The target is a tyrosine specific protein phosphatases domain-containing protein from Tetragenococcus.

Target sequence: MATTYNLRGHPIDKDMKAIALSHPEALDYEPLPNSVLISYAGYDRGQMATPMPDNVKNRYKAVLELPVDDIEQKSGKIREMFDRLYPDSNYHIFDEDDYEKTRNFIENHKDSHFVVHCDAGVSRSSATALAITKELAPEDYQKLLDLGIYFPNVLIYSYLVEGKFNDKLYKKYSKQLHPWGI

Starting minibinder sequence: MKSLEEMFEKLIDLIKKLMKKDGDDPKVLAEIAELIKELKKAGDEESENMLRELYKILFKYEVEVKWERRKQ

Folding the sequences together gives this model.
């Protein structure tokens, strides 16, 4: 087992059940055998705005692609203001169908290492890596949090941990997963 | 002129300025700090939600700027 450092200068523990990477980190990452990829990118008319190249995806046993934007609020004042400022925005918020696909992928690969990435490696990927770790390797959950480089998307996290998302869960996990509130 | 909508529009404008190649403008950072103070004083749920979005954007900015500078 060799320590690899990500572009943010933090060690990557390849033996973790799940890790969260940025897009450029994922381009360079060489996974252990029996690894699977969950790939987040922005939504572009039903497809991934920035998909991983095939040579990267071929490093993995299986790949789940999620064309999902980093959005935590389905409704309310901020969502309304965003929609008014960007009326032509073609965005997609993680929904029940995405949850079912992700849930099934996790269930089918419980014995694998999960590599999860998004654009910045901060929000969508960390929410997913934390949720997988909480379920499948809870002894490593705090180690993942202690990296101190994540600001998890609480909508995605709530879905994966609770099976649903609502305003109560938004408030709960916003406070619990607050990077400065520890 | 300090409605939640006006603060949101100003936030978006300030973030765009930060994301430019010369984004560490002290004037822009000072305006963001004032906006944070205003949102904290308001204290209502929508202001807290906006404050969270601002913090997430700033956190991502730190990651993205560091990555770009290491490429240069």

All structures and changes in binding described here were predicted computationally, and none was confirmed by measurement.

Against the starting design, Tyr55Gln was predicted to make a much poorer binder. Tyr55, on the binder's third helix, had rested against the target's Phe151 and Trp180, and with glutamine the complex could not be modelled reliably. A flexible, polar amide was probably a poor substitute for a ring against these aromatic residues.

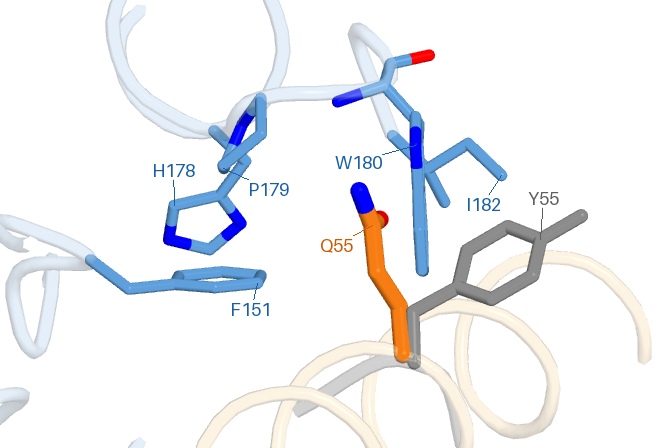
Tyr55Gln near the target's Phe151 and Trp180, with the old side chain gray, the new one orange and target residues blue. In every panel, a dashed line is a polar contact in that particular model; the text follows the consensus of the predictions, so the two can differ.

Phe8Lys/Glu9Ile, in the binder's first helix, was expected to lower affinity sharply. Phe8 had nestled among the target's Ile78, Met81, Phe82 and Leu85, while Glu9 only grazed Arg84 and Leu85. No dependable arrangement emerged. A charge on that hydrophobic patch was the likelier problem, although the swaps were not separated.

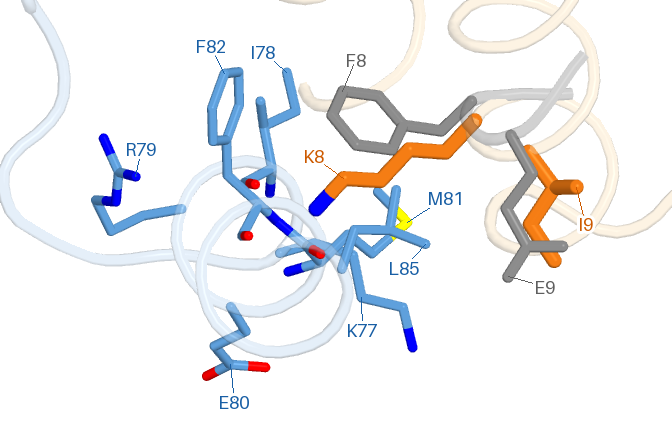
Phe8Lys/Glu9Ile overlaid on the earlier pose, near the target's Ile78, Met81, Phe82 and Leu85.

For Lys17Glu/Tyr55Phe/Phe59Pro, the model expected binding to fall steeply. The binder's Lys17 had no lasting target contact, and Tyr55 lost only a hydroxyl, but Phe59 had lain against the target's Val122, Ile149, Tyr150, Phe151 and Trp180. Proline removes that ring and tends to break helices, making it the main suspect for the binder's uncertain placement.

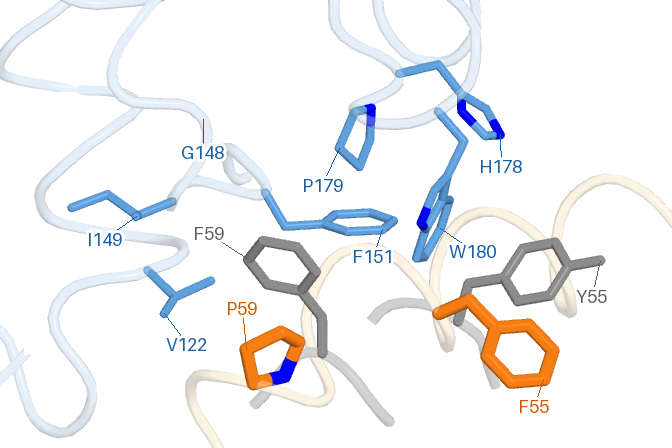
Phe59Pro and Tyr55Phe overlaid on the earlier pose, near the target's Val122, Ile149, Phe151 and Trp180.

If tested, Leu4Tyr/Phe8Trp/Arg70Glu was expected to come out behind the starting design. Tyr4 gave up leucine's contacts with the target's Lys77 and Met81. Trp8 kept Ile78 and Met81 and reached Lys77, but lost Phe82 and Leu85, so larger rings did not seem to fit better. Near the binder's end, Glu70 lacked arginine's hydrogen bond to the backbone of the target's Leu7.

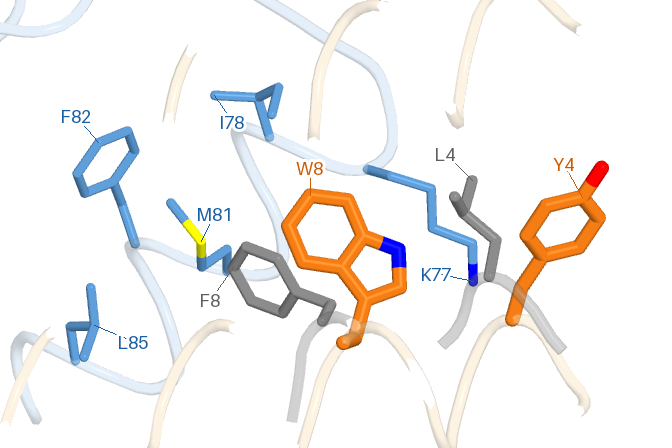
Phe8Trp and Leu4Tyr near the target's Lys77, Ile78, Met81, Phe82 and Leu85.

The next swap was Leu11Gln, and its predicted effect was a tighter hold on the target. Neither side chain at this first-helix position touched the target consistently. Elsewhere, the binder's Glu45 gained contact with the target's Lys171, and its Lys56 settled against Ser123. Any benefit seemed indirect, and the contacts did not clearly explain it. This became the best design so far.

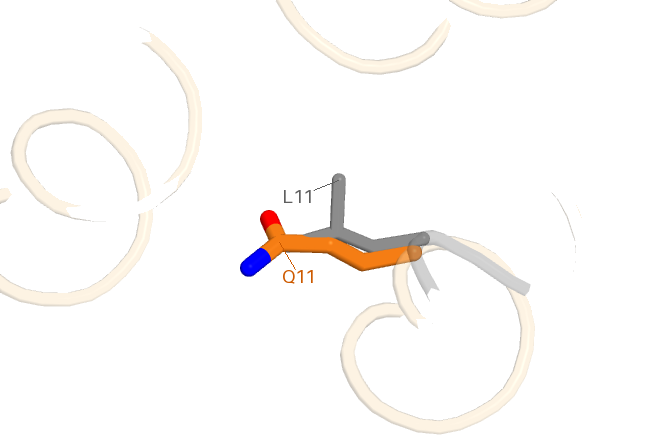
Leu11Gln, with no target residue near enough to draw.

Consider Tyr55Leu/Arg70Phe, which tended to worsen predicted binding. Leu55 kept the target's Trp180 but traded Phe151 for Ile182, and Phe70 touched Gly9 instead of hydrogen bonding to the Leu7 backbone. The binder's Arg52 also left its salt bridge with the target's Glu72 for new contacts with Tyr170, His178 and Ile182. These apparently did not make up for the losses.

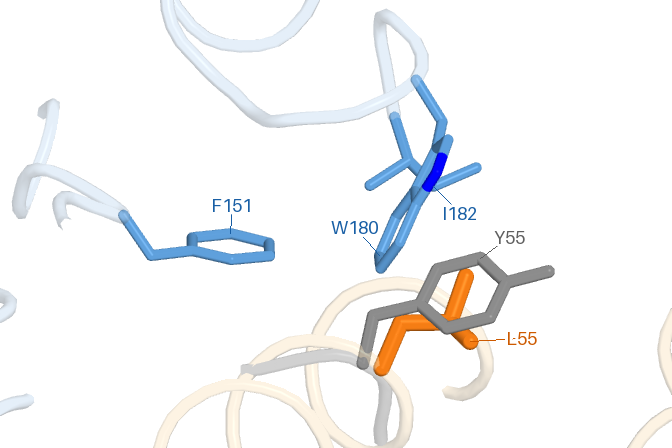
Tyr55Leu near the target's Phe151, Trp180 and Ile182.

Against the best design so far, Glu46Lys was predicted to leave the binder far weaker. Glu46, on the third helix, had lain against the target's Lys77, and the variant found no reliable placement. Although no salt bridge had been modelled there, putting one positive charge beside another plausibly turned a favorable approach into a repulsive one.

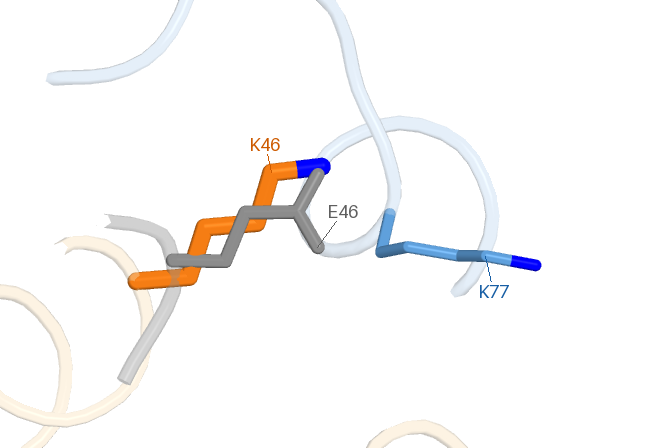
Glu46Lys beside the target's Lys77.

Arg52Asp in the binder was expected to reduce affinity greatly. This third-helix arginine had formed a salt bridge with the target's Glu72, donated a hydrogen bond to the Pro152 backbone, and leaned on Phe151, Tyr170 and Ser174. With aspartate, the model could not position the binder with confidence. A short acidic side chain presumably lacked both the reach and the charge for that site.

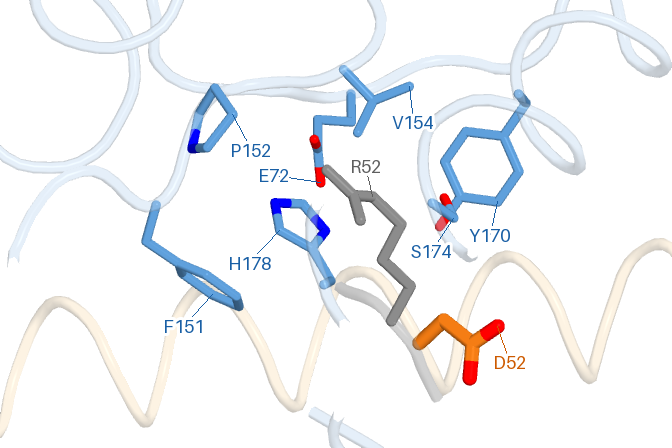
Arg52Asp among the target's Glu72, Phe151, Pro152, Tyr170 and Ser174.

For Arg52Lys/Lys56Val, the model expected a large drop in binding. Lys56, one turn beyond Arg52 on the binder, had formed salt bridges with the target's Asp70 and Glu72, hydrogen bonded to Ser123 and rested on Phe151. Valine cannot supply those polar bonds, and lysine at 52 keeps the charge without arginine's broad, flat tip. No trustworthy complex resulted, and either swap could have been responsible.

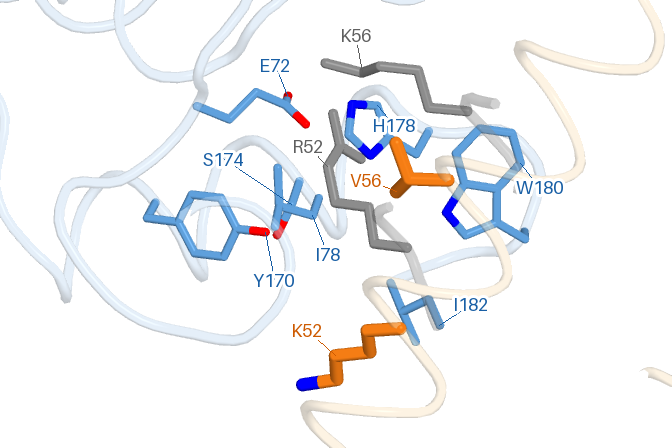
Arg52Lys/Lys56Val with the target's Glu72, Tyr170, Ser174 and Trp180.

In a test, Arg52Lys/Phe59Met/Arg70Gln was expected to land far behind the best design so far. The binder's Lys56 was retained this time, yet its placement again became uncertain. The swaps disturbed Arg52's network around the target's Glu72, Phe59's packing around Phe151 and Arg70's bond to Leu7 all at once. This hinted that charge alone was insufficient at 52, without isolating that effect.

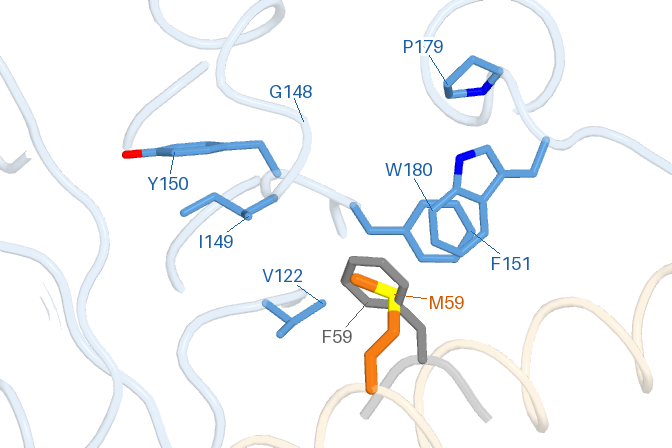
Phe59Met near the target's Val122, Ile149, Tyr150, Phe151 and Trp180.

With Lys56Val/Arg70Asp, the predicted hold on the target was much looser. Val56 touched only the target's Trp180, abandoning Asp70, Glu72, Ser123 and Phe151, while the binder's new aspartate made no lasting contact. The binder shifted, and its Arg52 lost the target's Phe151 and Pro152. Lys56 may therefore have helped to fix the whole helix in position.

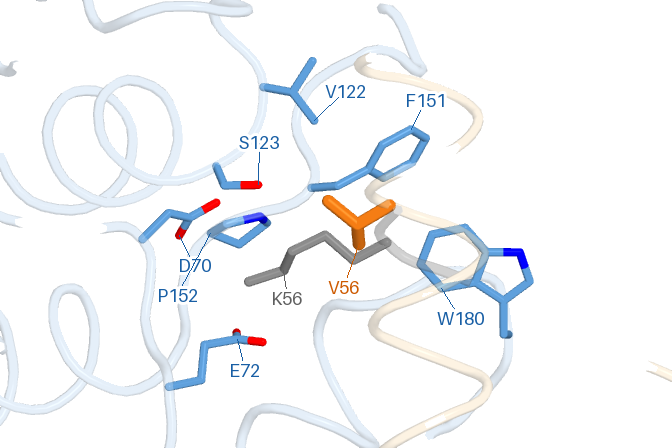
Lys56Val with the target's Asp70, Glu72, Ser123, Phe151 and Trp180.

Next came Phe8Tyr/Arg70Gln, which worsened predicted binding severely. Tyrosine added a hydroxyl to the ring that had faced the target's Ile78, Met81, Phe82 and Leu85, and glutamine replaced the arginine bonded to Leu7. The model settled on no convincing complex. Burying a hydroxyl without a partner can be costly, but the second swap may also have contributed.

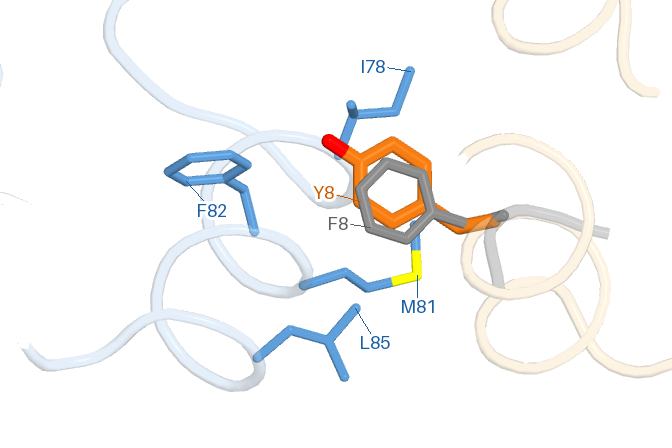
Phe8Tyr overlaid on the earlier pose, near the target's Ile78, Met81, Phe82 and Leu85.

Against the best design so far, Glu53Tyr/Lys60Glu was predicted to make a better binder. On the third helix, Glu53 had sat close to the target's similarly charged Glu72, whereas Tyr53 packed against Ile78 and Met81. Glu60 still touched the target's Val122, but exchanged a salt bridge with Asp70 for a like-charge approach. Tyrosine thus seemed the likelier source of the gain, though it was not tried alone.

The first helix's contacts also changed: the binder's Phe8 now met the target's Lys77, Glu80, Met81 and Arg84, and its Glu9 took over the Arg84 salt bridge from Glu5. Both swaps were carried forward.

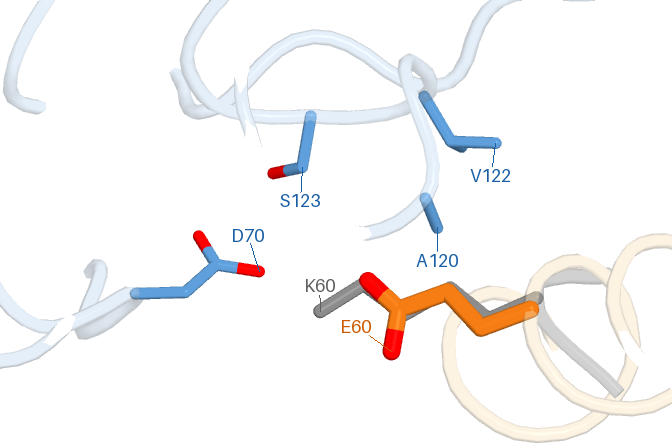
Lys60Glu near the target's Asp70, Ala120, Val122 and Ser123.

Glu5Ser/Glu46Gln in the binder was expected to lower affinity drastically. Glu5 had by then formed a salt bridge with the target's Lys77, which Glu46 also touched. With both neutralized, no reliable pose remained. Together with Glu46Lys, this suggested that Lys77 favored acidic neighbors.

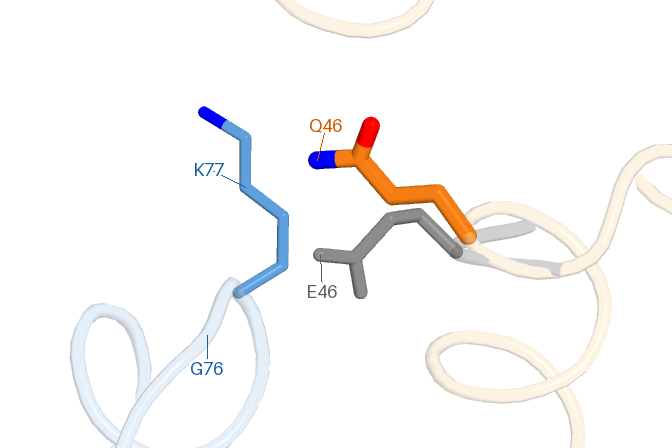
Glu46Gln overlaid on the earlier pose, beside the target's Gly76 and Lys77.

For Phe8Leu/Ile15Val/Leu18Ile, all in the first helix, the model expected binding to rise. Leu8 kept the target's Glu80 and Met81 while releasing Lys77 and Arg84. Val15 touched Leu85 as isoleucine had, and position 18 stayed clear of the target. The binder's Asn49 gained a hydrogen bond to the target's Tyr170, and its Glu46 reached Gly76. Smaller hydrophobic side chains may have let the helices seat better, but no single swap could be credited. This candidate became the best design so far.

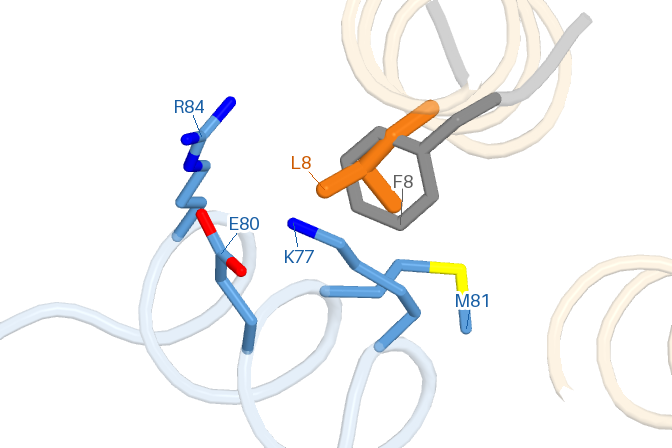
Phe8Leu near the target's Lys77, Glu80, Met81 and Arg84.

If tested, Tyr55Lys/Phe59Met was expected to trail the best design so far. Lys55 touched the target's Trp180 in place of Phe151. Met59 retained Val122 and Phe151 but lost Ile149, Tyr150, Pro179 and Trp180. Flexible chains apparently covered this hydrophobic surface less well than the rings had.

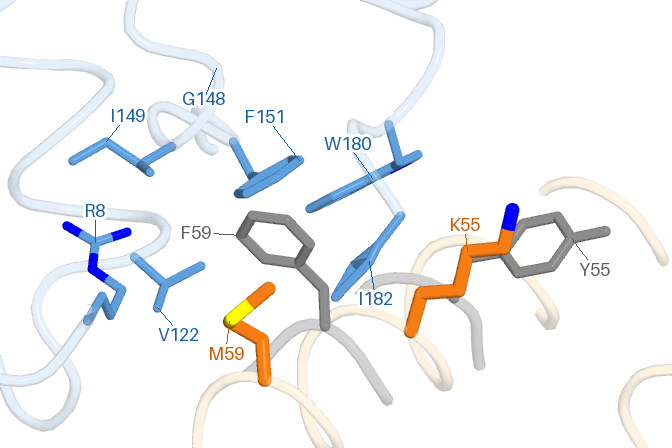
Phe59Met and Tyr55Lys near the target's Val122, Ile149, Phe151 and Trp180.

The swaps Glu5Arg/Lys56Met/Glu60Arg gave a far looser predicted hold. Arg5 paired with the target's Glu80 but faced the positive Lys77 and Arg84, formerly its glutamate's salt-bridge partners. Arg60 paired with Asp70 but approached the target's Arg124. Met56, like valine earlier, touched only Trp180. The binder again shifted, and its Arg52 lost Glu72 and Phe151, supporting the idea that Lys56 anchored this helix.

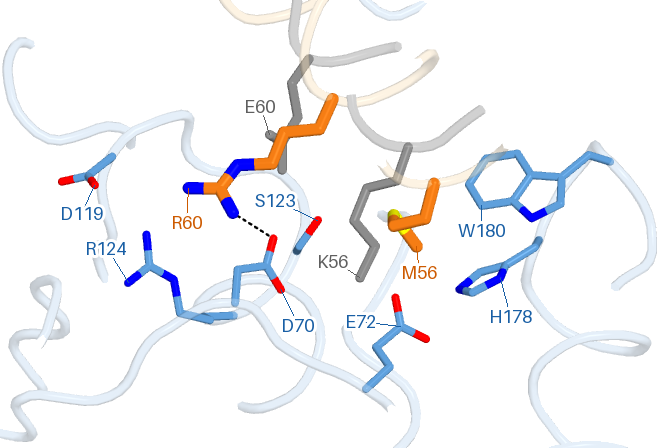
Lys56Met and Glu60Arg with the target's Asp70, Glu72, Ser123, Arg124 and Trp180.

Consider Asn49Asp/Phe59Met, which tended to weaken predicted binding. On the third helix, Asp49 touched the target's Tyr170 and Ser174 but lacked asparagine's hydrogen bond to Tyr170. Met59 kept only Phe151, and the salt bridge from the binder's Glu9 to the target's Arg84 disappeared. Thinner packing at 59 was again a plausible cause, though not the only one.

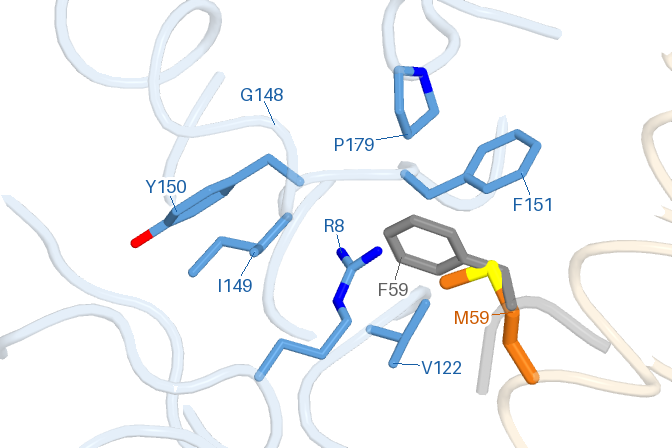
Phe59Met near the target's Val122, Ile149, Tyr150, Phe151 and Pro179.

The best design overall combined Phe8Leu/Leu11Gln/Ile15Val/Leu18Ile/Glu53Tyr/Lys60Glu. It had a confidently modelled interface and was predicted to bind far better than the starting design.

Final sequence: MKSLEEMLEKQIDLVKKIMKKDGDDPKVLAEIAELIKELKKAGDEESENMLRYLYKILFEYEVEVKWERRKQ

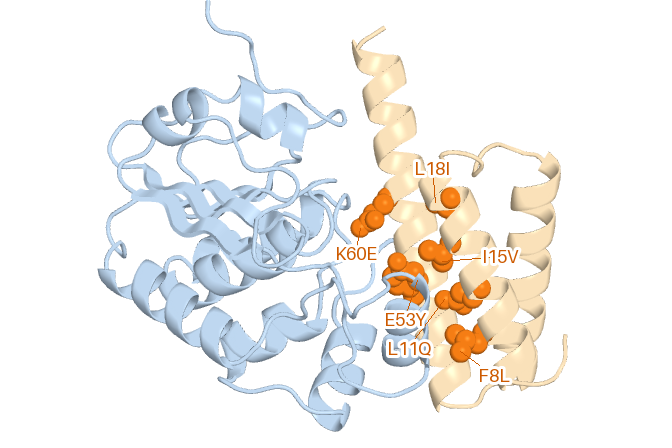
The whole final complex, with the target pale blue, the binder pale orange and side chains differing from the start as orange spheres.

The predictions favored a binder anchored through its third helix, with Arg52 and Lys56 reaching the target's acidic Glu72 and Asp70 and hydrogen bonding to Pro152 and Ser123, respectively. Beside them, they favored Tyr55 against the target's Phe151 and Phe59 across the surface spanning Val122, Ile149, Tyr150, Phe151, Pro179 and Trp180. The binder's Asn49 added a hydrogen bond to the target's Tyr170, and its Tyr53 covered Ile78, Met81 and Phe82. Along the first helix, the favored design used modest hydrophobic side chains, Leu8 and Val15, against the target's Met81 and Leu85, with glutamine at 11, where it ended up touching Met81. Glutamates at binder positions 5, 9 and 46 complemented the target's Lys77 and Arg84.

The predictions disfavored replacing the binder's Arg52, Lys56, Tyr55 or Phe59, putting lysine, tyrosine or tryptophan at 8, and neutralizing or reversing the acids facing the target's Lys77. Every candidate that replaced the binder's Arg70 also fell behind, though always alongside other swaps. Only Tyr55Gln, Leu11Gln, Glu46Lys and Arg52Asp were tried alone, so the remaining preferences rested on combinations and were less certain.